Engineer: The target is a HEAT repeat domain-containing protein from the Asgard group.

Target sequence: MNNCKEFDELIVRPSSGDKTRKQAMRELIKNGCISSLYHHALTFSRIDWIRNYALLALVKIANLTTMSSDVAVTIRDDEIVFSDNVDIKKIKDKAAKYLFLFVLTPKKPSKFKKIALMGLLAGEYWEYCEELLKDQEVENWVKHTIMKHKKNKNKWI

Starting minibinder sequence: SKKEVEERKHELNQRLQDIHYILLDVFDGEKKASKEEILELADRILEIKKESKEIAEKHGIEFEDYTQEVRPLIIEVMKPIDPEAAKELRKELN

Co-folded model of the target and the binder:
Amino acid sequence: MNNCKEFDELIVRPSSGDKTRKQAMRELIKNGCISSLYHHALTFSRIDWIRNYALLALVKIANLTTMSSDVAVTIRDDEIVFSDNVDIKKIKDKAAKYLFLFVLTPKKPSKFKKIALMGLLAGEYWEYCEELLKDQEVENWVKHTIMKHKKNKNKWI
Amino acid sequence: SKKEVEERKHELNQRLQDIHYILLDVFDGEKKASKEEILELADRILEIKKESKEIAEKHGIEFEDYTQEVRPLIIEVMKPIDPEAAKELRKELN
Repeated sequence: MNNCKEFDELIVRPSSGDKTRKQAMRELIKNGCISSLYHHALTFSRIDWIRNYALLALVKIANLTTMSSDVAVTIRDDEIVFSDNVDIKKIKDKAAKYLFLFVLTPKKPSKFKKIALMGLLAGEYWEYCEELLKDQEVENWVKHTIMKHKKNKNKWI
Repeated sequence: SKKEVEERKHELNQRLQDIHYILLDVFDGEKKASKEEILELADRILEIKKESKEIAEKHGIEFEDYTQEVRPLIIEVMKPIDPEAAKELRKELN
């Protein structure tokens, strides 16, 4: 979407202030710009709060429980209502896929990978969690976290 | 020069970002891509990696491999098409 690129530019521009960047991040969420949020969680900004904000947005979207037209996410007490033309099911599914990709990405700080992983676990995205368990390159702490969570919730029959 | 390095890094980042968006569209099912098209994208990623490495060596700076951010995505895109090709991509893009 053309609006997504305009907001991306405001976020990465060195001359932008934090107020401008935060408003652009809110617009990304409102417009369902999931690919943009993912890129900002990965590499678009050197600023930790932008990566954290983008990642939290993906987690909140992946864990939406309501599919009504008035669906919103709240990030640090700031409520953002999705635009009417946003397909909530689609962005929820995309956000979950991107949390999975984030956990698979090498050389990212464990604190951010943990946020993504806890989002997958909270949303009960078991297919993605099983793929992480099978992956030969994913860190052992990720696998141990998944197994511990499964044990706590699973009634092994 | 410092200006030349910055301009070249920007160009490489833009090329990688373009590939990243294409792969995300394929991964999301919004775009179809053949095995051959995905392999072509992998070749472009490797070219970006090579060029970035050459710039780092020429200017005596530490090489940071940002193509690793796209690596898990292209592997996941290839897996349902050809699992053995995905294993080869894993090795080639390491």

Analyst: All structures and binding changes here are computed predictions, not experimental observations.

Engineer: What does R90L do? The binder's Arg90, on helix 4, forms salt bridges with the target's Asp135 and Glu137.

Analyst: It is predicted to impair binding severely. Leucine finds no steady partner, and the binder's Asp28 also loses its salt bridge to the target's Lys97. This acidic loop probably needs a positive charge opposite it. The starting design remains the incumbent.

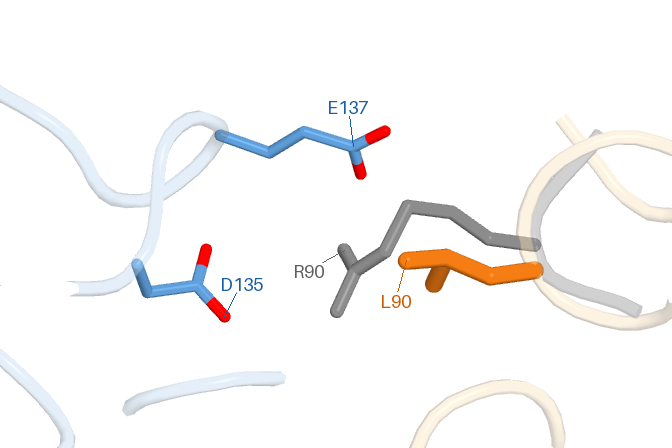
R90L beside target Asp135 and Glu137, with the old side chain in gray, the new one in orange and target residues in blue. Throughout, dashed lines are the polar contacts of just the one model drawn; the text counts only contacts that most of the models share.

Engineer: How about E30R with P72R? The binder's loop residue Glu30 pairs with the target's Lys90 and Lys94, while Pro72, on helix 3, rests against the target's Leu104 and Thr105.

Analyst: The pair is predicted to be strongly deleterious, and the binder shifts position. Arg30 hydrogen-bonds to the target's Ser35 but brings positive charge near Lys94. Arg72 touches Leu104 and pairs with the target's Asp135, while the binder's Arg71 loses its link to the target's Glu137. Repulsion and added bulk could both contribute.

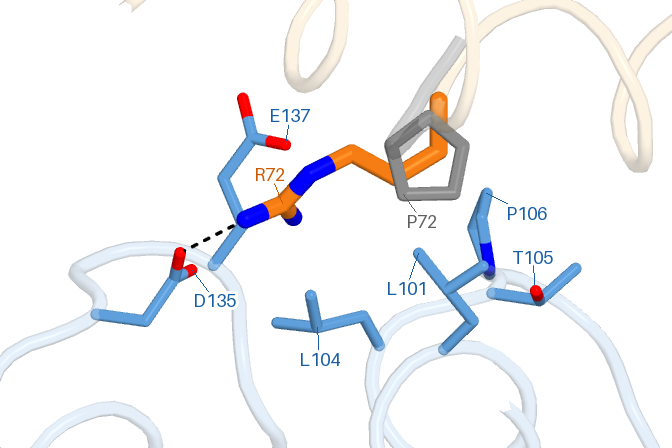
P72R with target Leu104, Thr105 and Asp135.

Engineer: And E69S? Glu69, on binder helix 3, lies against the target's Leu42, hydrogen-bonds to Thr43 and forms a salt bridge with Lys108.

Analyst: This is predicted to impair binding. Serine only grazes the target's Leu42 and Thr105, and the binder's Leu73 comes away from the target's Leu101. The side chain seems too short to hold Leu42 and reach Lys108.

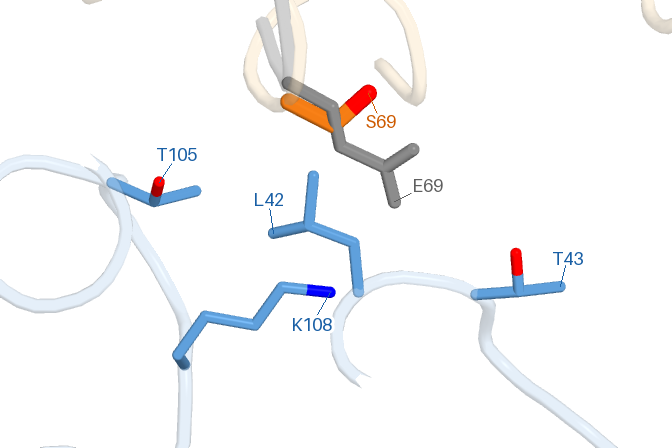
E69S with target Leu42, Thr43, Thr105 and Lys108.

Engineer: What about R71K and P72K? On binder helix 3, Arg71 pairs with the target's Glu137, and Pro72 sits against Leu104 and Thr105.

Analyst: Together they are predicted to impair binding greatly. Lys71 has no lasting contact. Lys72 takes over Glu137, also pairs with the target's Asp135, and touches Leu104 and Pro106. The new salt bridges apparently cannot replace the original arrangement, though neither mutation can be blamed individually.

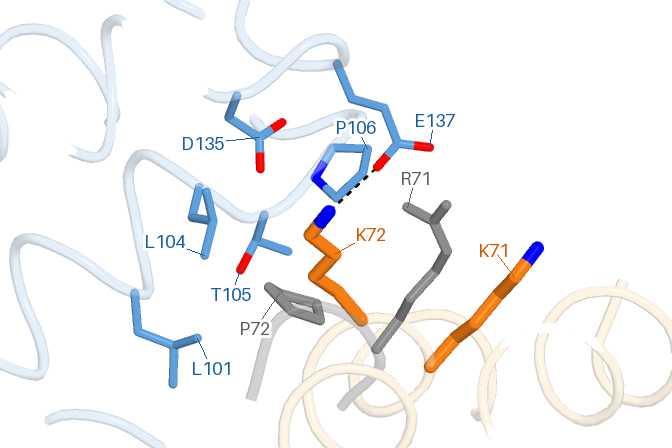
R71K and P72K near target Leu104, Pro106, Asp135 and Glu137.

Engineer: How does Y21L fare? Tyr21, on binder helix 1, contacts the target's Ser35 and His39 and hydrogen-bonds to that histidine.

Analyst: It is predicted to be deleterious. Leucine still touches His39 but cannot hydrogen-bond with it, and the binder's His20 loses its bond to His39 too. That suggests position 21 needs a polar group.

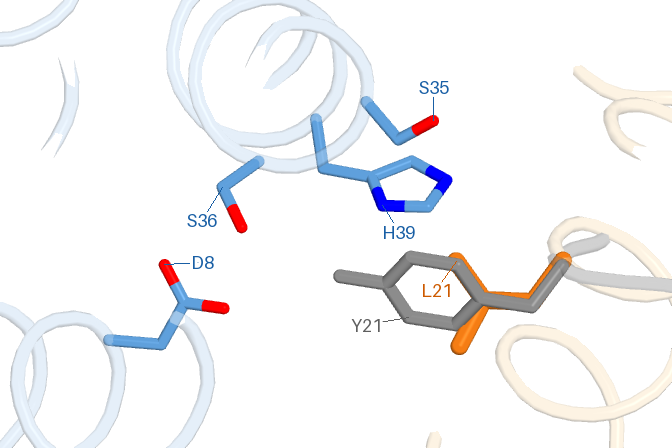
Y21L with target Ser35 and His39.

Engineer: Take L24A, D28Q and E30T. The binder's Leu24, on helix 1, nestles against the target's Tyr38 and Tyr98. Asp28 touches Lys94, pairs with Lys97 and hydrogen-bonds to Tyr98, and Glu30 pairs with the target's Lys90 and Lys94.

Analyst: The combination is predicted to be highly deleterious. The binder cannot be placed reliably, so its new contacts are unknown. Shrinking a hydrophobic side chain while removing negative charge from a lysine-rich patch plausibly undermines this whole region.

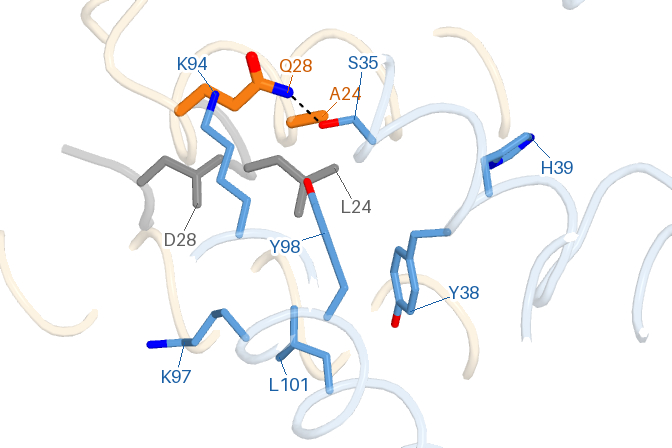
L24A and D28Q with target Tyr38, Lys94, Lys97 and Tyr98.

Engineer: What of Y21N, replacing the same binder tyrosine that touches the target's Ser35 and hydrogen-bonds to His39?

Analyst: It is predicted to improve binding, and this design becomes the incumbent. Asparagine keeps the hydrogen bond to His39, although the binder's His20 loses its own. Set beside leucine, this suggests polarity matters more than bulk. The contacts don't explain why it beats tyrosine.

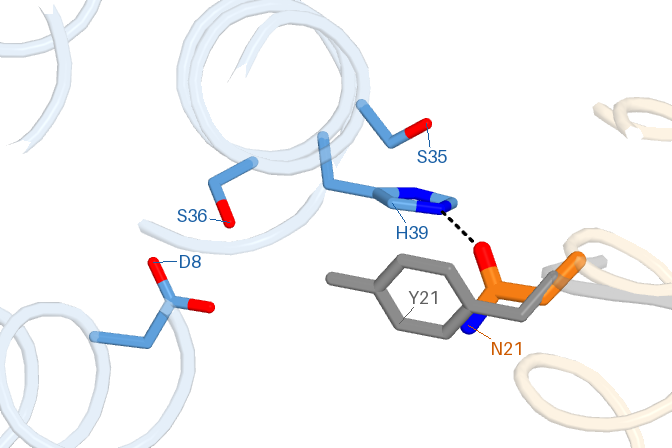
Y21N with target Ser35 and His39.

Engineer: And E30R alone, in place of the binder glutamate that pairs with the target's Lys90 and Lys94?

Analyst: Even alone, it is predicted to impair binding sharply. The salt bridges vanish and Arg30 sits near the like-charged Lys94. The binder's Phe27 also loses its backbone hydrogen bond to the target's Lys97. Turning attraction into repulsion is the likely cause.

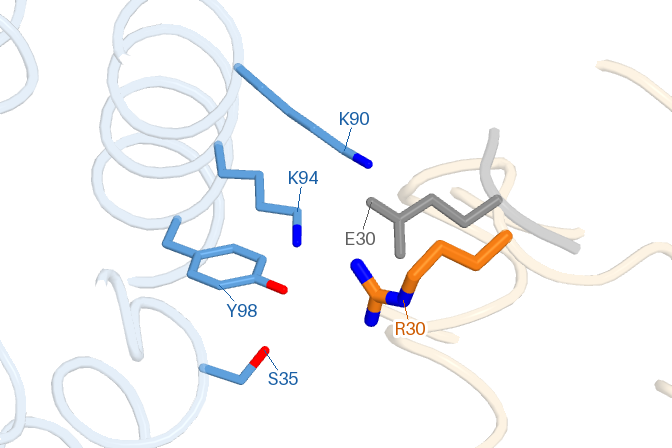
E30R with target Lys90 and Lys94.

Engineer: Consider F27E with Q68V. Besides that backbone bond, Phe27 on binder helix 1 lies against the target's Lys97 and Leu101. Gln68, on helix 3, just brushes the target's Pro106.

Analyst: This design is predicted to be deleterious. Glu27 pairs with Lys97 and touches the target's Tyr98, while Val68 settles against Pro106 and Lys107. Losing the aromatic cover over Leu101 may outweigh these gains, but the two effects aren't separable.

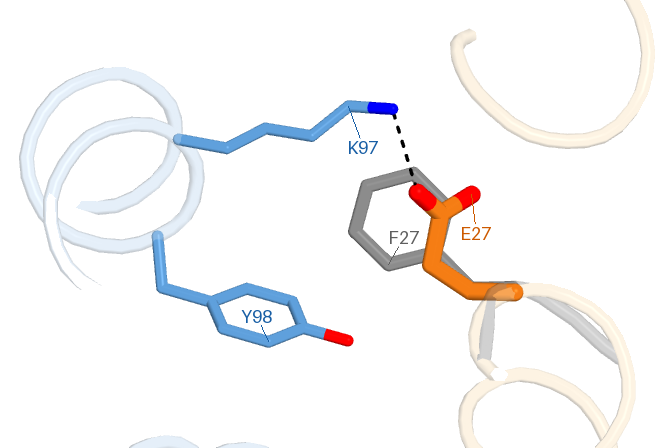
F27E with target Lys97 and Tyr98, the old binder overlaid on the new pose.

Engineer: What happens with Q17N, E30S and R71T? Gln17, on binder helix 1, leans on the target's Phe44. Glu30 pairs with the target's Lys90 and Lys94, and Arg71 with Glu137.

Analyst: They are predicted to impair binding heavily. Asn17 trades Phe44 for a hydrogen bond to His39, and neither Ser30 nor Thr71 holds on to the target. Losing charge pairs in separate parts of the interface probably contributes.

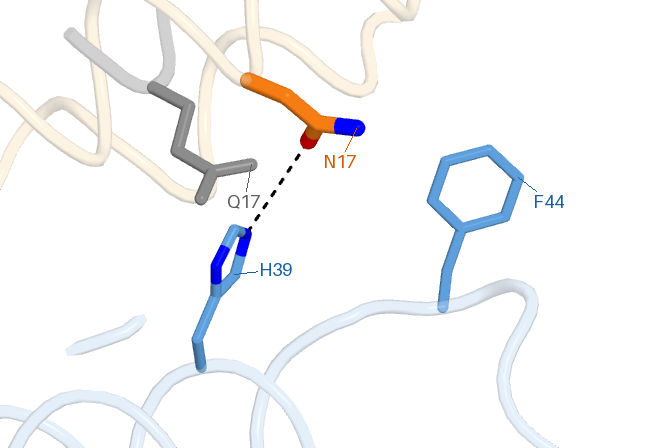
Q17N with target His39 and Phe44.

Engineer: How about L24H, D28E and R90Y? The binder's Leu24 contacts the target's Tyr38 and Tyr98, Asp28 touches Lys94 and hydrogen-bonds to Tyr98, and Arg90 pairs with Asp135 and Glu137.

Analyst: This set is predicted to be severely deleterious, and no trustworthy arrangement of the complex emerges. Histidine may be too polar for the tyrosine patch, glutamate may overreach, and tyrosine lacks arginine's charge. Any of these could be responsible.

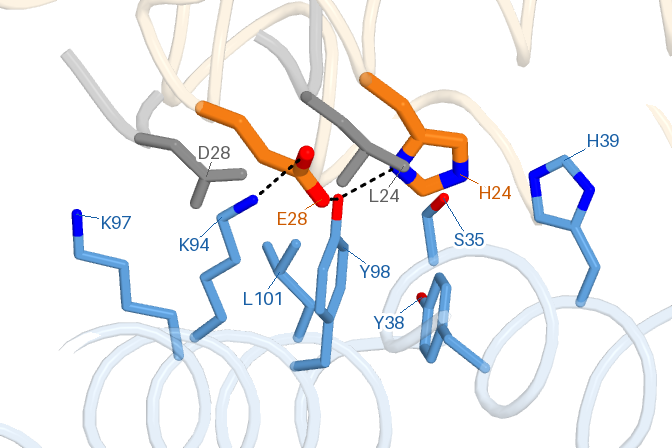
L24H and D28E with target Tyr38, Lys94, Lys97 and Tyr98.

Engineer: And N13M with N21D, both on binder helix 1? Asn13 has no regular target partner, and Asn21 hydrogen-bonds to the target's His39.

Analyst: The pair is predicted to be neutral, so the incumbent stays. Met13 doesn't engage the target either, and Asp21 preserves the bond to His39. That fits the idea that a small polar group is enough at position 21.

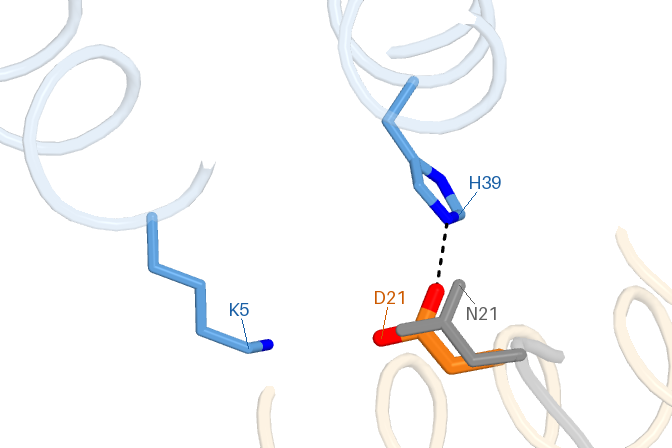
N21D with target Lys5 and His39.

Engineer: What about E7M, E69N and R90K? Glu7, on binder helix 1, makes no steady target contact. Glu69 touches the target's Leu42, Thr43 and Thr105 and pairs with Lys108, and Arg90 pairs with Asp135 and Glu137.

Analyst: This design is predicted to be beneficial and becomes the incumbent. Met7 stays unengaged. Asn69 keeps Leu42 and hydrogen-bonds to Lys108, which serine did not. The binder's Lys90 pairs with Asp135 and touches Glu137. Elsewhere, the binder's Gln68 settles on the target's Pro106, and its Tyr66 replaces Gln17 against the target's Phe44. Reach at 69 and charge at 90 seem to be preserved, but no single mutation can claim the gain.

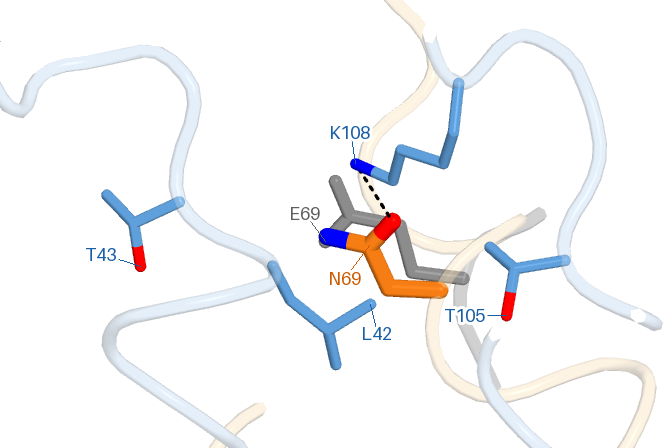
E69N with target Leu42, Thr43, Thr105 and Lys108.

Engineer: How do Q17N and P72Y fare? The binder's Gln17 now only skims the target's His39, and Pro72 still rests on Leu104 and Thr105.

Analyst: They are predicted to impair binding markedly, leaving the binder's position uncertain. Tyrosine may be too large for the proline's spot, as arginine and lysine may have been. Each of those came with another mutation, so this is tentative.

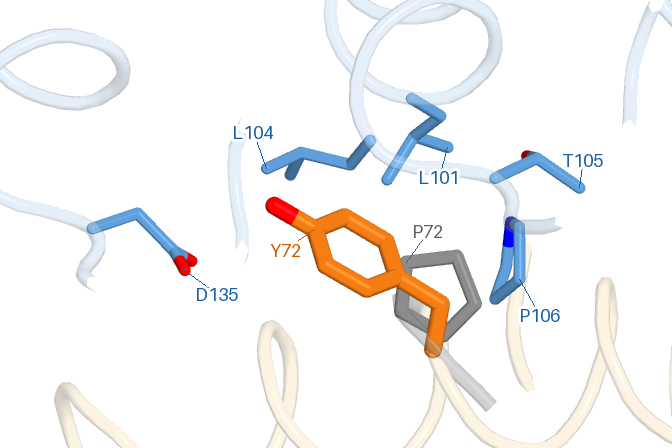
P72Y overlaid on the earlier design's pose, with target Leu104, Thr105 and Pro106.

Engineer: And R15Q with I45V? Neither Arg15, on binder helix 1, nor Ile45, on helix 2, consistently touches the target.

Analyst: They are predicted to improve binding, giving a new incumbent. The new residues make no steady target contact either. The binder's Lys79 gains a salt bridge to the target's Glu131, and Gln17 takes Phe44 back from Tyr66. Any effect is presumably indirect, and the contacts don't reveal how it arises.

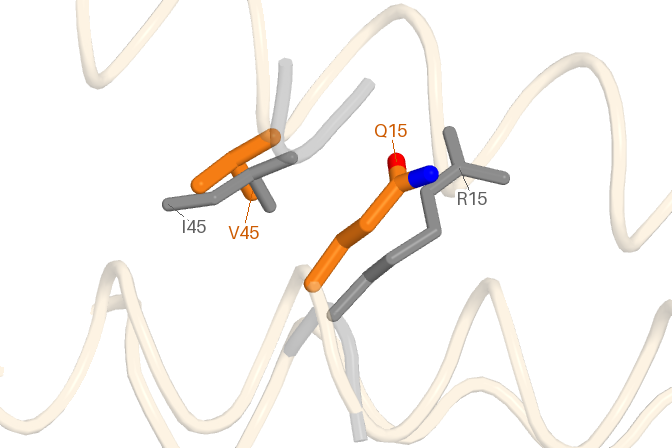
R15Q and I45V, with no target residue close enough to be drawn.

Engineer: Which design is best overall?

Analyst: That one, carrying E7M, R15Q, Y21N, I45V, E69N and R90K. It is predicted to improve binding greatly over the start, with a confidently modelled interface.

Final sequence: SKKEVEMRKHELNQQLQDIHNILLDVFDGEKKASKEEILELADRVLEIKKESKEIAEKHGIEFEDYTQNVRPLIIEVMKPIDPEAAKELKKELN

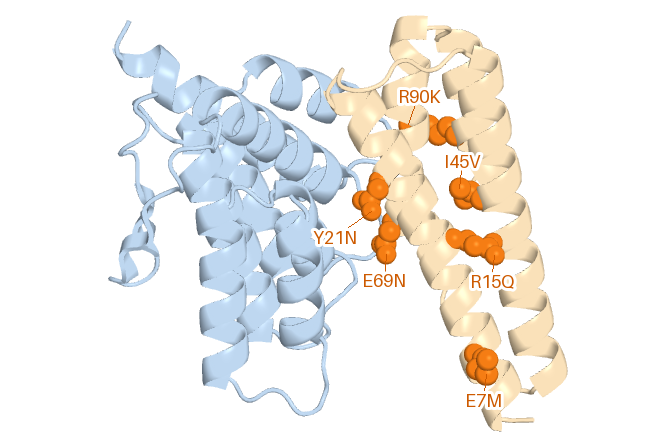
The final complex, with the target in pale blue, the binder in pale orange and side chains that differ from the start as orange spheres.

Engineer: So what does this target want from a binder?

Analyst: The predictions favor a hydrophobic center flanked by matched charges. The binder's Leu24, Phe27, Pro72 and Leu73 cover the target's Tyr38, Tyr98, Leu101 and Leu104. The binder's acidic Asp28 and Glu30 face the target's Lys90, Lys94 and Lys97, while its basic Arg71, Lys79 and Lys90 meet the target's Glu137, Glu131 and Asp135, respectively.

They also favor a small hydrogen-bonding side chain at binder position 21 for the target's His39, and a polar one at 69 long enough to reach the target's Lys108.

Single mutations argue against arginine at binder position 30, leucine at 21 or 90, and serine at 69. Less certainly, because the evidence comes from combined mutations, the predictions favor keeping 72 compact and avoiding small or polar replacements at 24 and 27.